Antibody mutations against a KTSC domain protein

A phenylalanine on a helix of the KTSC domain-containing protein from Gracilibacillus meets all three heavy-chain binding loops of the starting antibody Fv. The heavy chain also reaches the target's N-terminal strand, while the light chain covers a leucine and a tryptophan on another helix.

Target: MMKTTTFNRQLWELNSFDSISYDKEKKLLCIYFFNGITLEFHSISEEIIFQFILETNKEGFIEERLKTTFPFHEVTCPSSVHLNM

Starting design: VH: QVQLPESGPRLVKPSETLSLTCSVSGESDSSEVPQYTWIRQHPGKGLEWIGNIFYTGYTDYSPSLKTRLTISIDTSKNQFYLRLNSATAADTAVYYCARQTFTFGDEPAELIYDMVWGQGTTVTVSS VL: DIVMTQSPLSLPVTPGEPASISCRSSQSSPPRQRRVMLDWYLQKPGQSPQLLIYLIFNRASGVPDRFSGSGSGTYFTLKISRVEAEDVGVYYCMQTKSNPLTFGQGTKVEIK

This is the structural model for those sequences.
């Protein structure tokens, strides 16, 4: 089951997203961007989530670590609905 | 209540290996993302991070200790271990294990962080 | 390594009065890493450290609201609005941005 959370935008200096969902058993991370795009990352183990949560440059972590290391794809969803997994 | 008793020899001779065990007990659930950590406190001094481990076996080590340090886990026993080779008097300290957890909260959906420390065990490295 | 510098190192207090402890992070190397995330811990006499404040300003579960954290960039403050006798001990800040994780030197708070 996906668990959703929201980051404080000012604390983390976020410009492009502020919410994510994670399913620990499926190792699935979703990042919900304000432009309506959702990125779904697979094979995301707990250490990666822990590192992401603590990362002060989260947008840089997405581009430089997540997109380069893990399988992912774009999903466009209605803004009121998250994909059920 | 998570509990993290540390155990191992209290006296270690110079050049020998300092070995400690942290036994983890208590509640766990699917909303938690935990990391296990070793920290030490030298006599009359502050706290020093040693390293951490995840249930996946992924480790991260203090650069100053890395060449002598192994942290490992036995998930079937809920135990994690500290092994520090070639001990010297500078390794004399109180050793703590700790559990750091991020929990995906309910509404509002901001993350909750917690850190639970063991009670600590004193290790003396002396002839 | 990010060096965390606490001030003061010793803080005698009178119960009922406010107290304030500061913590600064180094900027030297690497110079591009400005912002740290910071926790505060209290180690009461004879006890293990316990978490007070996480991510600069969030109180941990069970921590009284007389404790508050603030700060930005490289300068952070822990305040106790009205010190109580149970608040004595050594306070540590810890940065959580980069390995090795590093603590301040500690501030010993004691009753006058």

All structures and binding effects here are predicted by computation; none comes from a laboratory measurement. Numbering runs sequentially along each chain. Antibody residues are marked heavy-chain or light-chain, and the starting design is the current lead until another outranks it.

1. With methionine in place of heavy-chain Tyr58, tryptophan in place of heavy-chain Leu111 and asparagine in place of light-chain Lys97, computed binding goes down sharply. The tryptophan, in CDR-H3, reaches target Phe7 and Trp12 but gives up the leucine's packing and backbone hydrogen bond with Thr5. Its bulk may displace the loop.

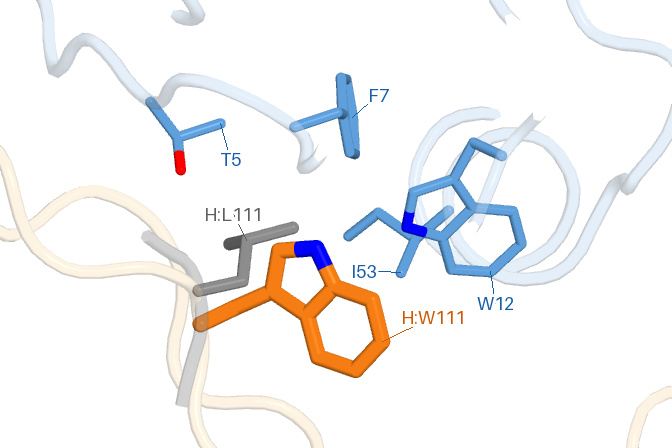
Heavy-chain Leu111 (gray) becomes tryptophan (orange) near target Thr5, Phe7, Trp12 and Ile53 (blue). Only one of the repeated predictions is pictured each time, with dashes for its possible hydrogen bonds; a bond that most other predictions lack is treated as absent in the text.

2. Histidines in place of heavy-chain Glu110 and Leu111 make the design rank worse. Neither holds a steady contact. The glutamate only grazed the target, so losing the leucine's hold on target Thr5 and Ile53 is the likelier cause.

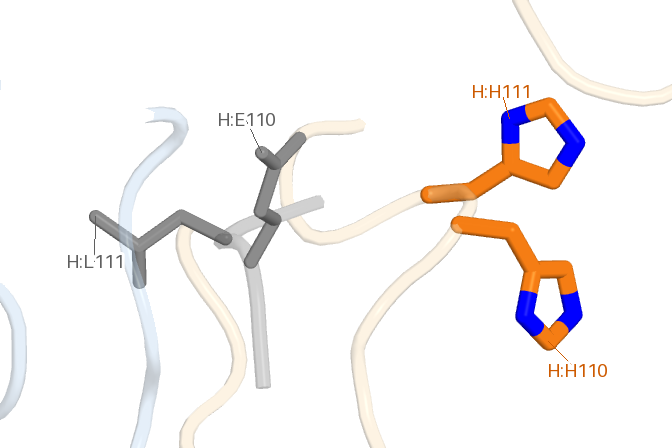
Histidines replace heavy-chain Glu110 and Leu111, with the old binder overlaid on the new pose.

3. Aspartate in place of heavy-chain Ser30 and isoleucine in place of light-chain Gln33 are expected to help, and this becomes the current lead. Their own contacts do not explain why: the aspartate lies near the like-charged target Glu25, and the isoleucine has no steady partner. Elsewhere, light-chain Arg35 shifts its packing from target Leu11 to Glu13 and Thr56.

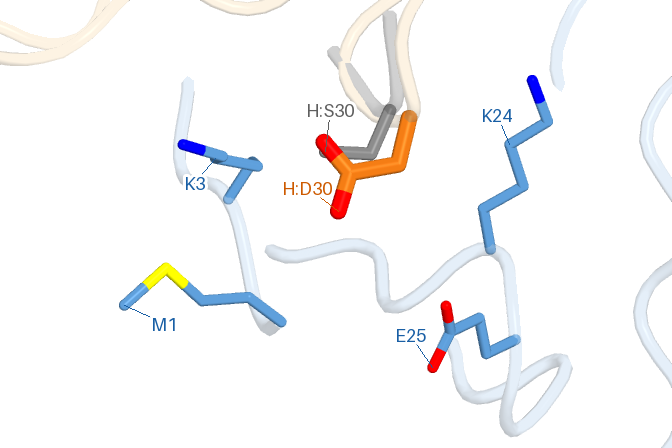
Aspartate replaces heavy-chain Ser30 near target Met1, Lys3, Lys24 and Glu25.

4. Threonine in place of heavy-chain Ser31, with tyrosines in place of light-chain Met37 and Phe57, is predicted to destabilize the complex greatly. The CDR-L1 methionine rested against target Leu11, Trp12 and Thr56; its replacement touches Leu54 and Thr56 instead. A flexible side chain may fit this hydrophobic patch better than a ring.

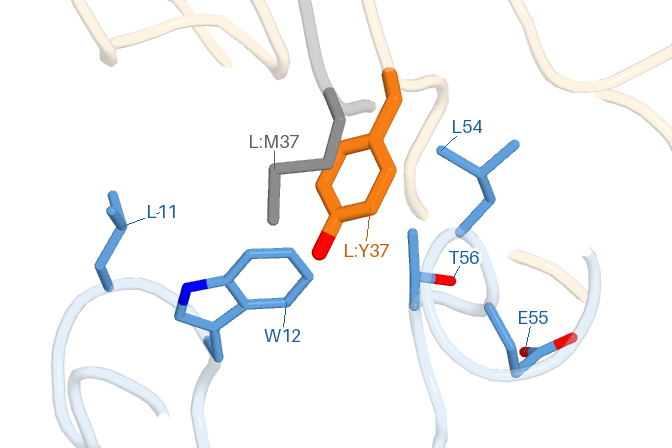
Tyrosine replaces light-chain Met37 near target Leu11, Trp12, Leu54 and Thr56.

5. Arginine in place of heavy-chain Phe54, histidine in place of heavy-chain Tyr58 and asparagine in place of light-chain Arg35 rank far worse. CDR-H2 loses its packing against target Glu46 and its hydrogen bond to Gln51. The asparagine reduces a salt bridge with target Glu13 to a hydrogen bond. Any of these losses could contribute.

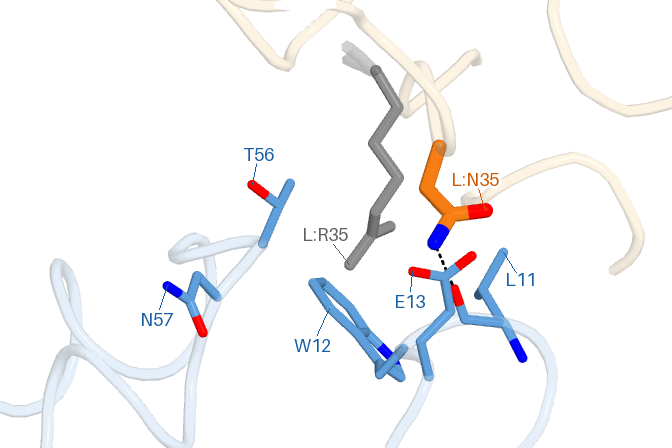
Asparagine replaces light-chain Arg35 near target Leu11, Glu13 and Thr56.

6. Given tyrosine in place of heavy-chain Glu110, asparagine in place of heavy-chain Leu111 and tyrosine in place of light-chain Arg34, the antibody is predicted to bind more weakly. It gains contacts along target Thr5 to Asn8, but these apparently cannot repay the loss of the leucine's packing with Ile53 and the arginine's salt bridge to Glu13.

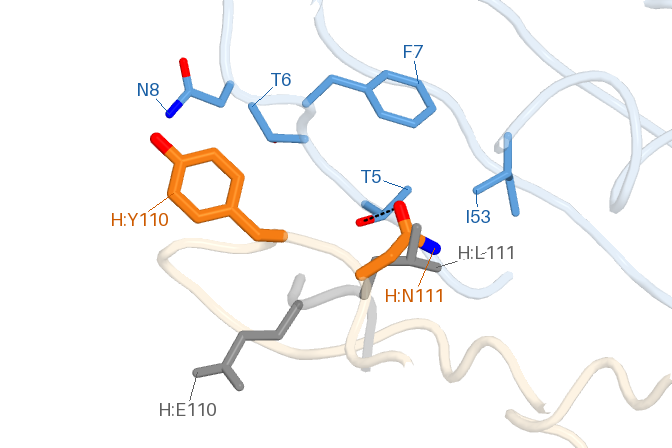
Tyrosine and asparagine replace heavy-chain Glu110 and Leu111 near target Thr5 to Asn8 and Ile53.

7. Threonine in place of heavy-chain Asp30, leucine in place of heavy-chain Phe102 and methionine in place of light-chain Thr96 send computed binding far down. The CDR-H3 phenylalanine spanned target Phe50, Ile53 and Leu54. The smaller leucine misses the last of these, suggesting that this helix face favors a broad ring.

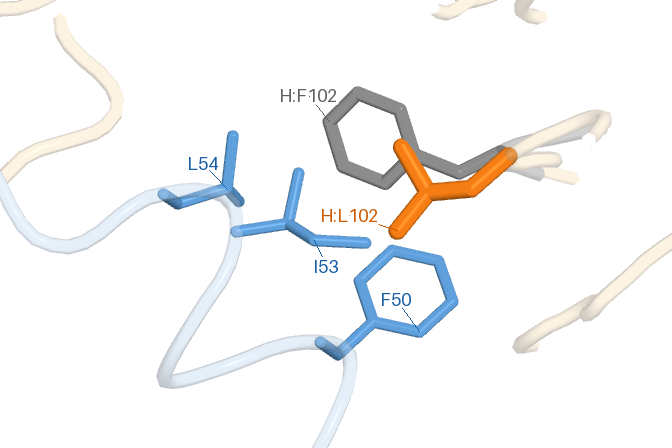
Leucine replaces heavy-chain Phe102 beside target Phe50, Ile53 and Leu54.

8. Leucine, asparagine and isoleucine in place of heavy-chain Asp30, Phe102 and Phe104, respectively, are expected to hurt badly. The asparagine retains only target Phe50, and the isoleucine no longer reaches Ile20 or Tyr22. Less hydrophobic surface is probably buried without the rings.

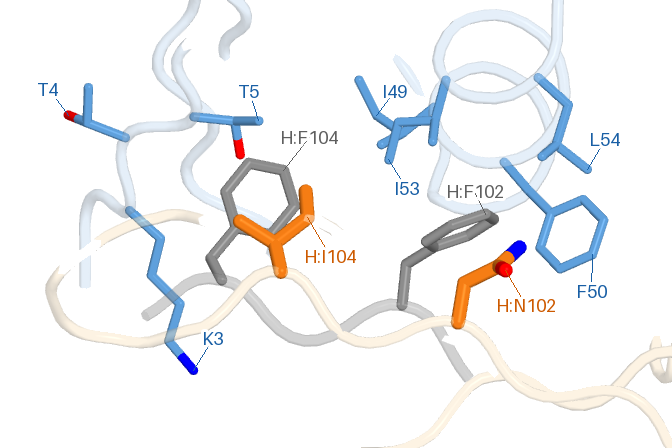
Asparagine and isoleucine replace heavy-chain Phe102 and Phe104 near target Lys3, Thr5, Phe50 and Ile53.

9. With asparagine, isoleucine and tryptophan in place of heavy-chain Tyr58, Phe102 and Phe104, the design ranks far worse. The hydrophobic replacements keep their predecessors' partners, yet hydrogen bonds to target Thr5, Lys24 and Gln51 disappear. Touching the same residues may not be enough when the shapes differ.

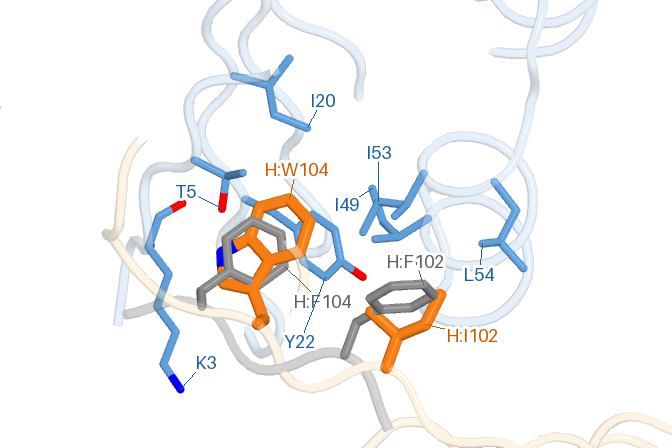
Isoleucine and tryptophan replace heavy-chain Phe102 and Phe104 near target Ile20, Tyr22, Ile53 and Leu54.

10. Arginine in place of heavy-chain Thr56, asparagine in place of heavy-chain Phe104 and serine in place of light-chain Arg35 bring computed binding down steeply. The old side chains engaged target Glu47, the pocket around Tyr22, and Glu13, respectively. The variant cannot be placed reliably on the target, so its contacts are unknown.

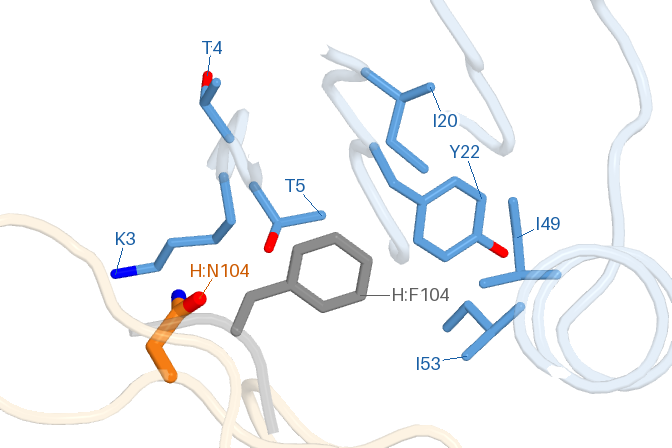
Asparagine replaces heavy-chain Phe104, overlaid on the earlier pose near target Thr5, Ile20, Tyr22 and Ile49.

11. Lysine in place of heavy-chain Ala109, proline in place of heavy-chain Glu110 and glutamine in place of light-chain Arg35 leave computed binding about level. CDR-H3 gains backbone hydrogen bonds to target Thr4, Thr5 and Thr6, while the glutamine forfeits the arginine's bonds to target Leu11, Glu13 and Thr56. Gains and losses may cancel.

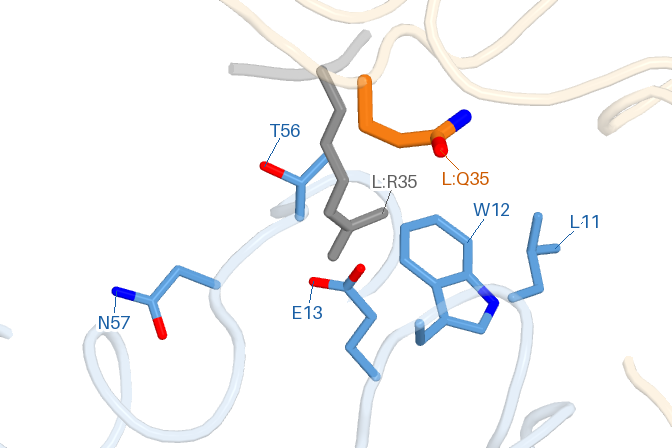
Glutamine replaces light-chain Arg35 near target Leu11, Glu13 and Thr56.

12. This step puts serine in place of heavy-chain Asp29 and lysines in place of heavy-chain Ala109 and light-chain Arg34, and ranks about the same as the current lead, which stays. The heavy-chain lysine trades the alanine's packing for a backbone bond with target Thr6. The light-chain lysine, though still positive, loses the salt bridge to target Glu13.

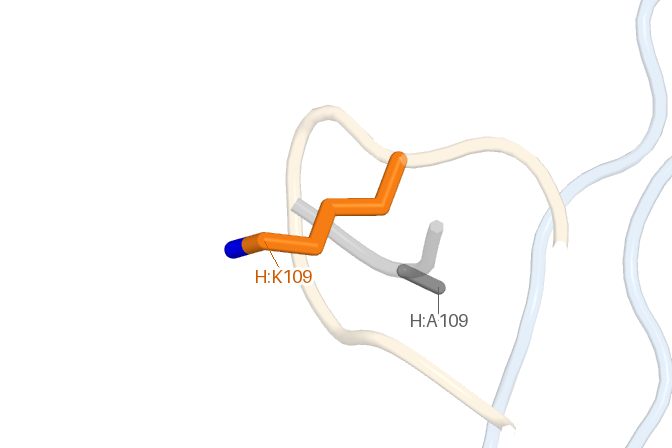
Lysine replaces heavy-chain Ala109, with the old binder overlaid on the new pose.

13. Serines in place of heavy-chain Thr56 and Gly105, with proline in place of light-chain Ser98, are predicted to stabilize the complex, and all are carried forward. The CDR-H2 serine keeps the hydrogen bond to target Glu47. The CDR-H3 serine pairs its backbone with target Thr4, and nearby residues add bonds to Thr6. Since the proline makes no steady contact, better pairing along the strand is a plausible cause.

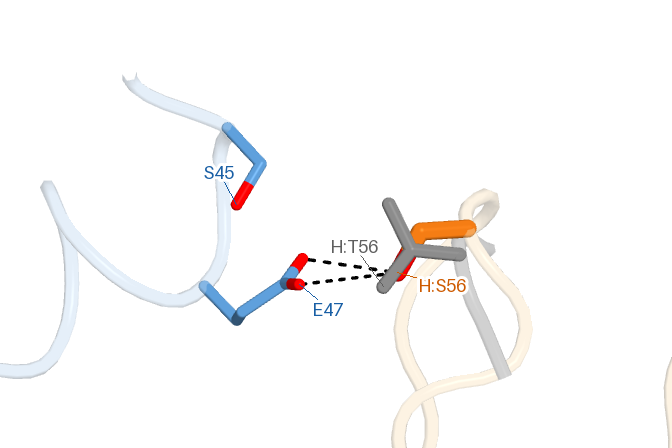
Serine replaces heavy-chain Thr56 near target Ser45 and Glu47.

14. With histidine, lysine and proline in place of heavy-chain Pro34, Ala109 and Glu110, the design is predicted to bind more tightly and becomes the current lead. The contacts offer little explanation. The histidine only brushes target Glu46 and Phe50, the lysine preserves existing backbone bonds, and the proline drops a bond to Thr6. Proline might stiffen the loop usefully, but its effect is not isolated.

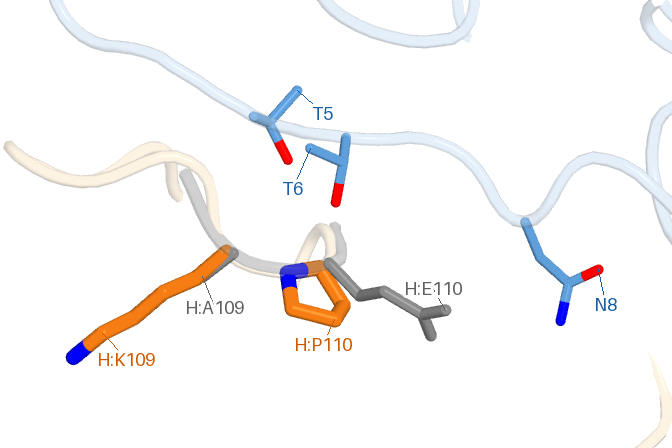
Lysine and proline replace heavy-chain Ala109 and Glu110 near target Thr5, Thr6 and Asn8.

15. Phenylalanine, leucine and asparagine in place of heavy-chain Tyr58, Phe102 and Phe104 rank far worse. This time the leucine keeps the helix contacts. The asparagine hydrogen-bonds to target Lys3, Thr4 and Thr5 but abandons Ile20, Tyr22, Ile49 and Ile53. Polar bonds seem a poor substitute for filling this pocket.

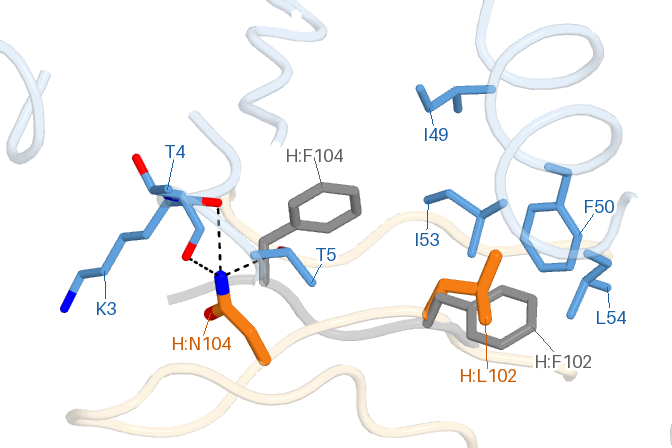
Leucine and asparagine replace heavy-chain Phe102 and Phe104 near target Lys3, Thr5, Phe50 and Ile53.

16. Serine in place of heavy-chain Asp29, phenylalanine in place of heavy-chain Tyr58 and leucine in place of light-chain Phe57 leave computed binding essentially unchanged and are not kept. The backbone bond to target Lys24 survives, contact with Leu11 thins, and the tyrosine's bond to Gln51 goes. Its hydroxyl therefore looks dispensable, which points to the CDR-H3 mutations as the problem in step 15.

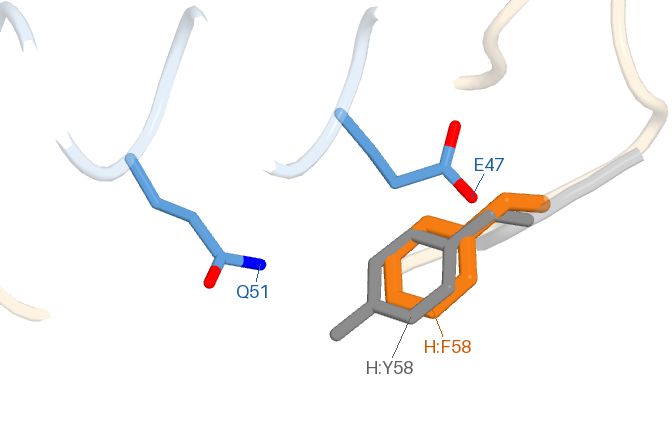
Phenylalanine replaces heavy-chain Tyr58 near target Glu47 and Gln51.

The best design comes from step 14 and ranks far better than the start. It carries heavy-chain Asp30, His34, Ser56, Ser105, Lys109 and Pro110, with light-chain Ile33 and Pro98.

Final design: VH: QVQLPESGPRLVKPSETLSLTCSVSGESDDSEVHQYTWIRQHPGKGLEWIGNIFYSGYTDYSPSLKTRLTISIDTSKNQFYLRLNSATAADTAVYYCARQTFTFSDEPKPLIYDMVWGQGTTVTVSS VL: DIVMTQSPLSLPVTPGEPASISCRSSQSSPPRIRRVMLDWYLQKPGQSPQLLIYLIFNRASGVPDRFSGSGSGTYFTLKISRVEAEDVGVYYCMQTKPNPLTFGQGTKVEIK

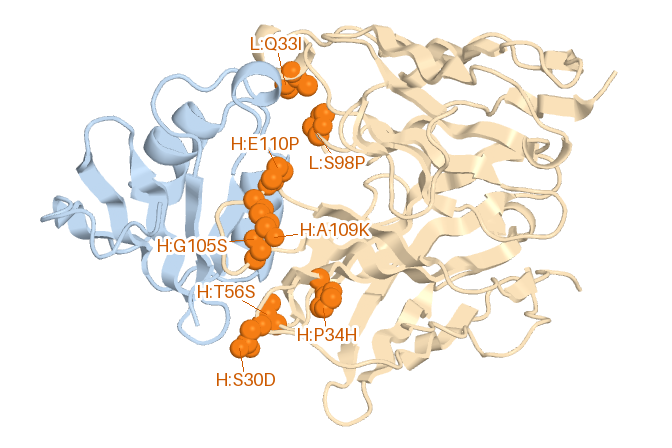
The final complex shows the target in pale blue, the antibody in pale orange and the mutated side chains as orange spheres.

Because mutations always come in groups, the preferences at single positions are inferences. The predictions favor a closely fitted hydrophobic core: heavy-chain Phe102 across target Phe50, Ile53 and Leu54, heavy-chain Phe104 in the pocket by target Ile20 and Tyr22, and heavy-chain Leu111 between target Thr5 and Ile53. Alongside it, they favor CDR-H3 backbone pairing with target Thr4 to Thr6.

Around the rim, the favored designs offer target Glu47 a small hydroxyl side chain at heavy-chain position 56, flanked by aromatic rings at 54 and 58. They keep the flexible light-chain Met37 against target Leu11 and Trp12, and the positive light-chain Arg35 at target Glu13. The clearest thing to avoid is shrinking, enlarging or adding polarity to the core side chains: every variant that alters them ranks worse, even when it gains hydrogen bonds.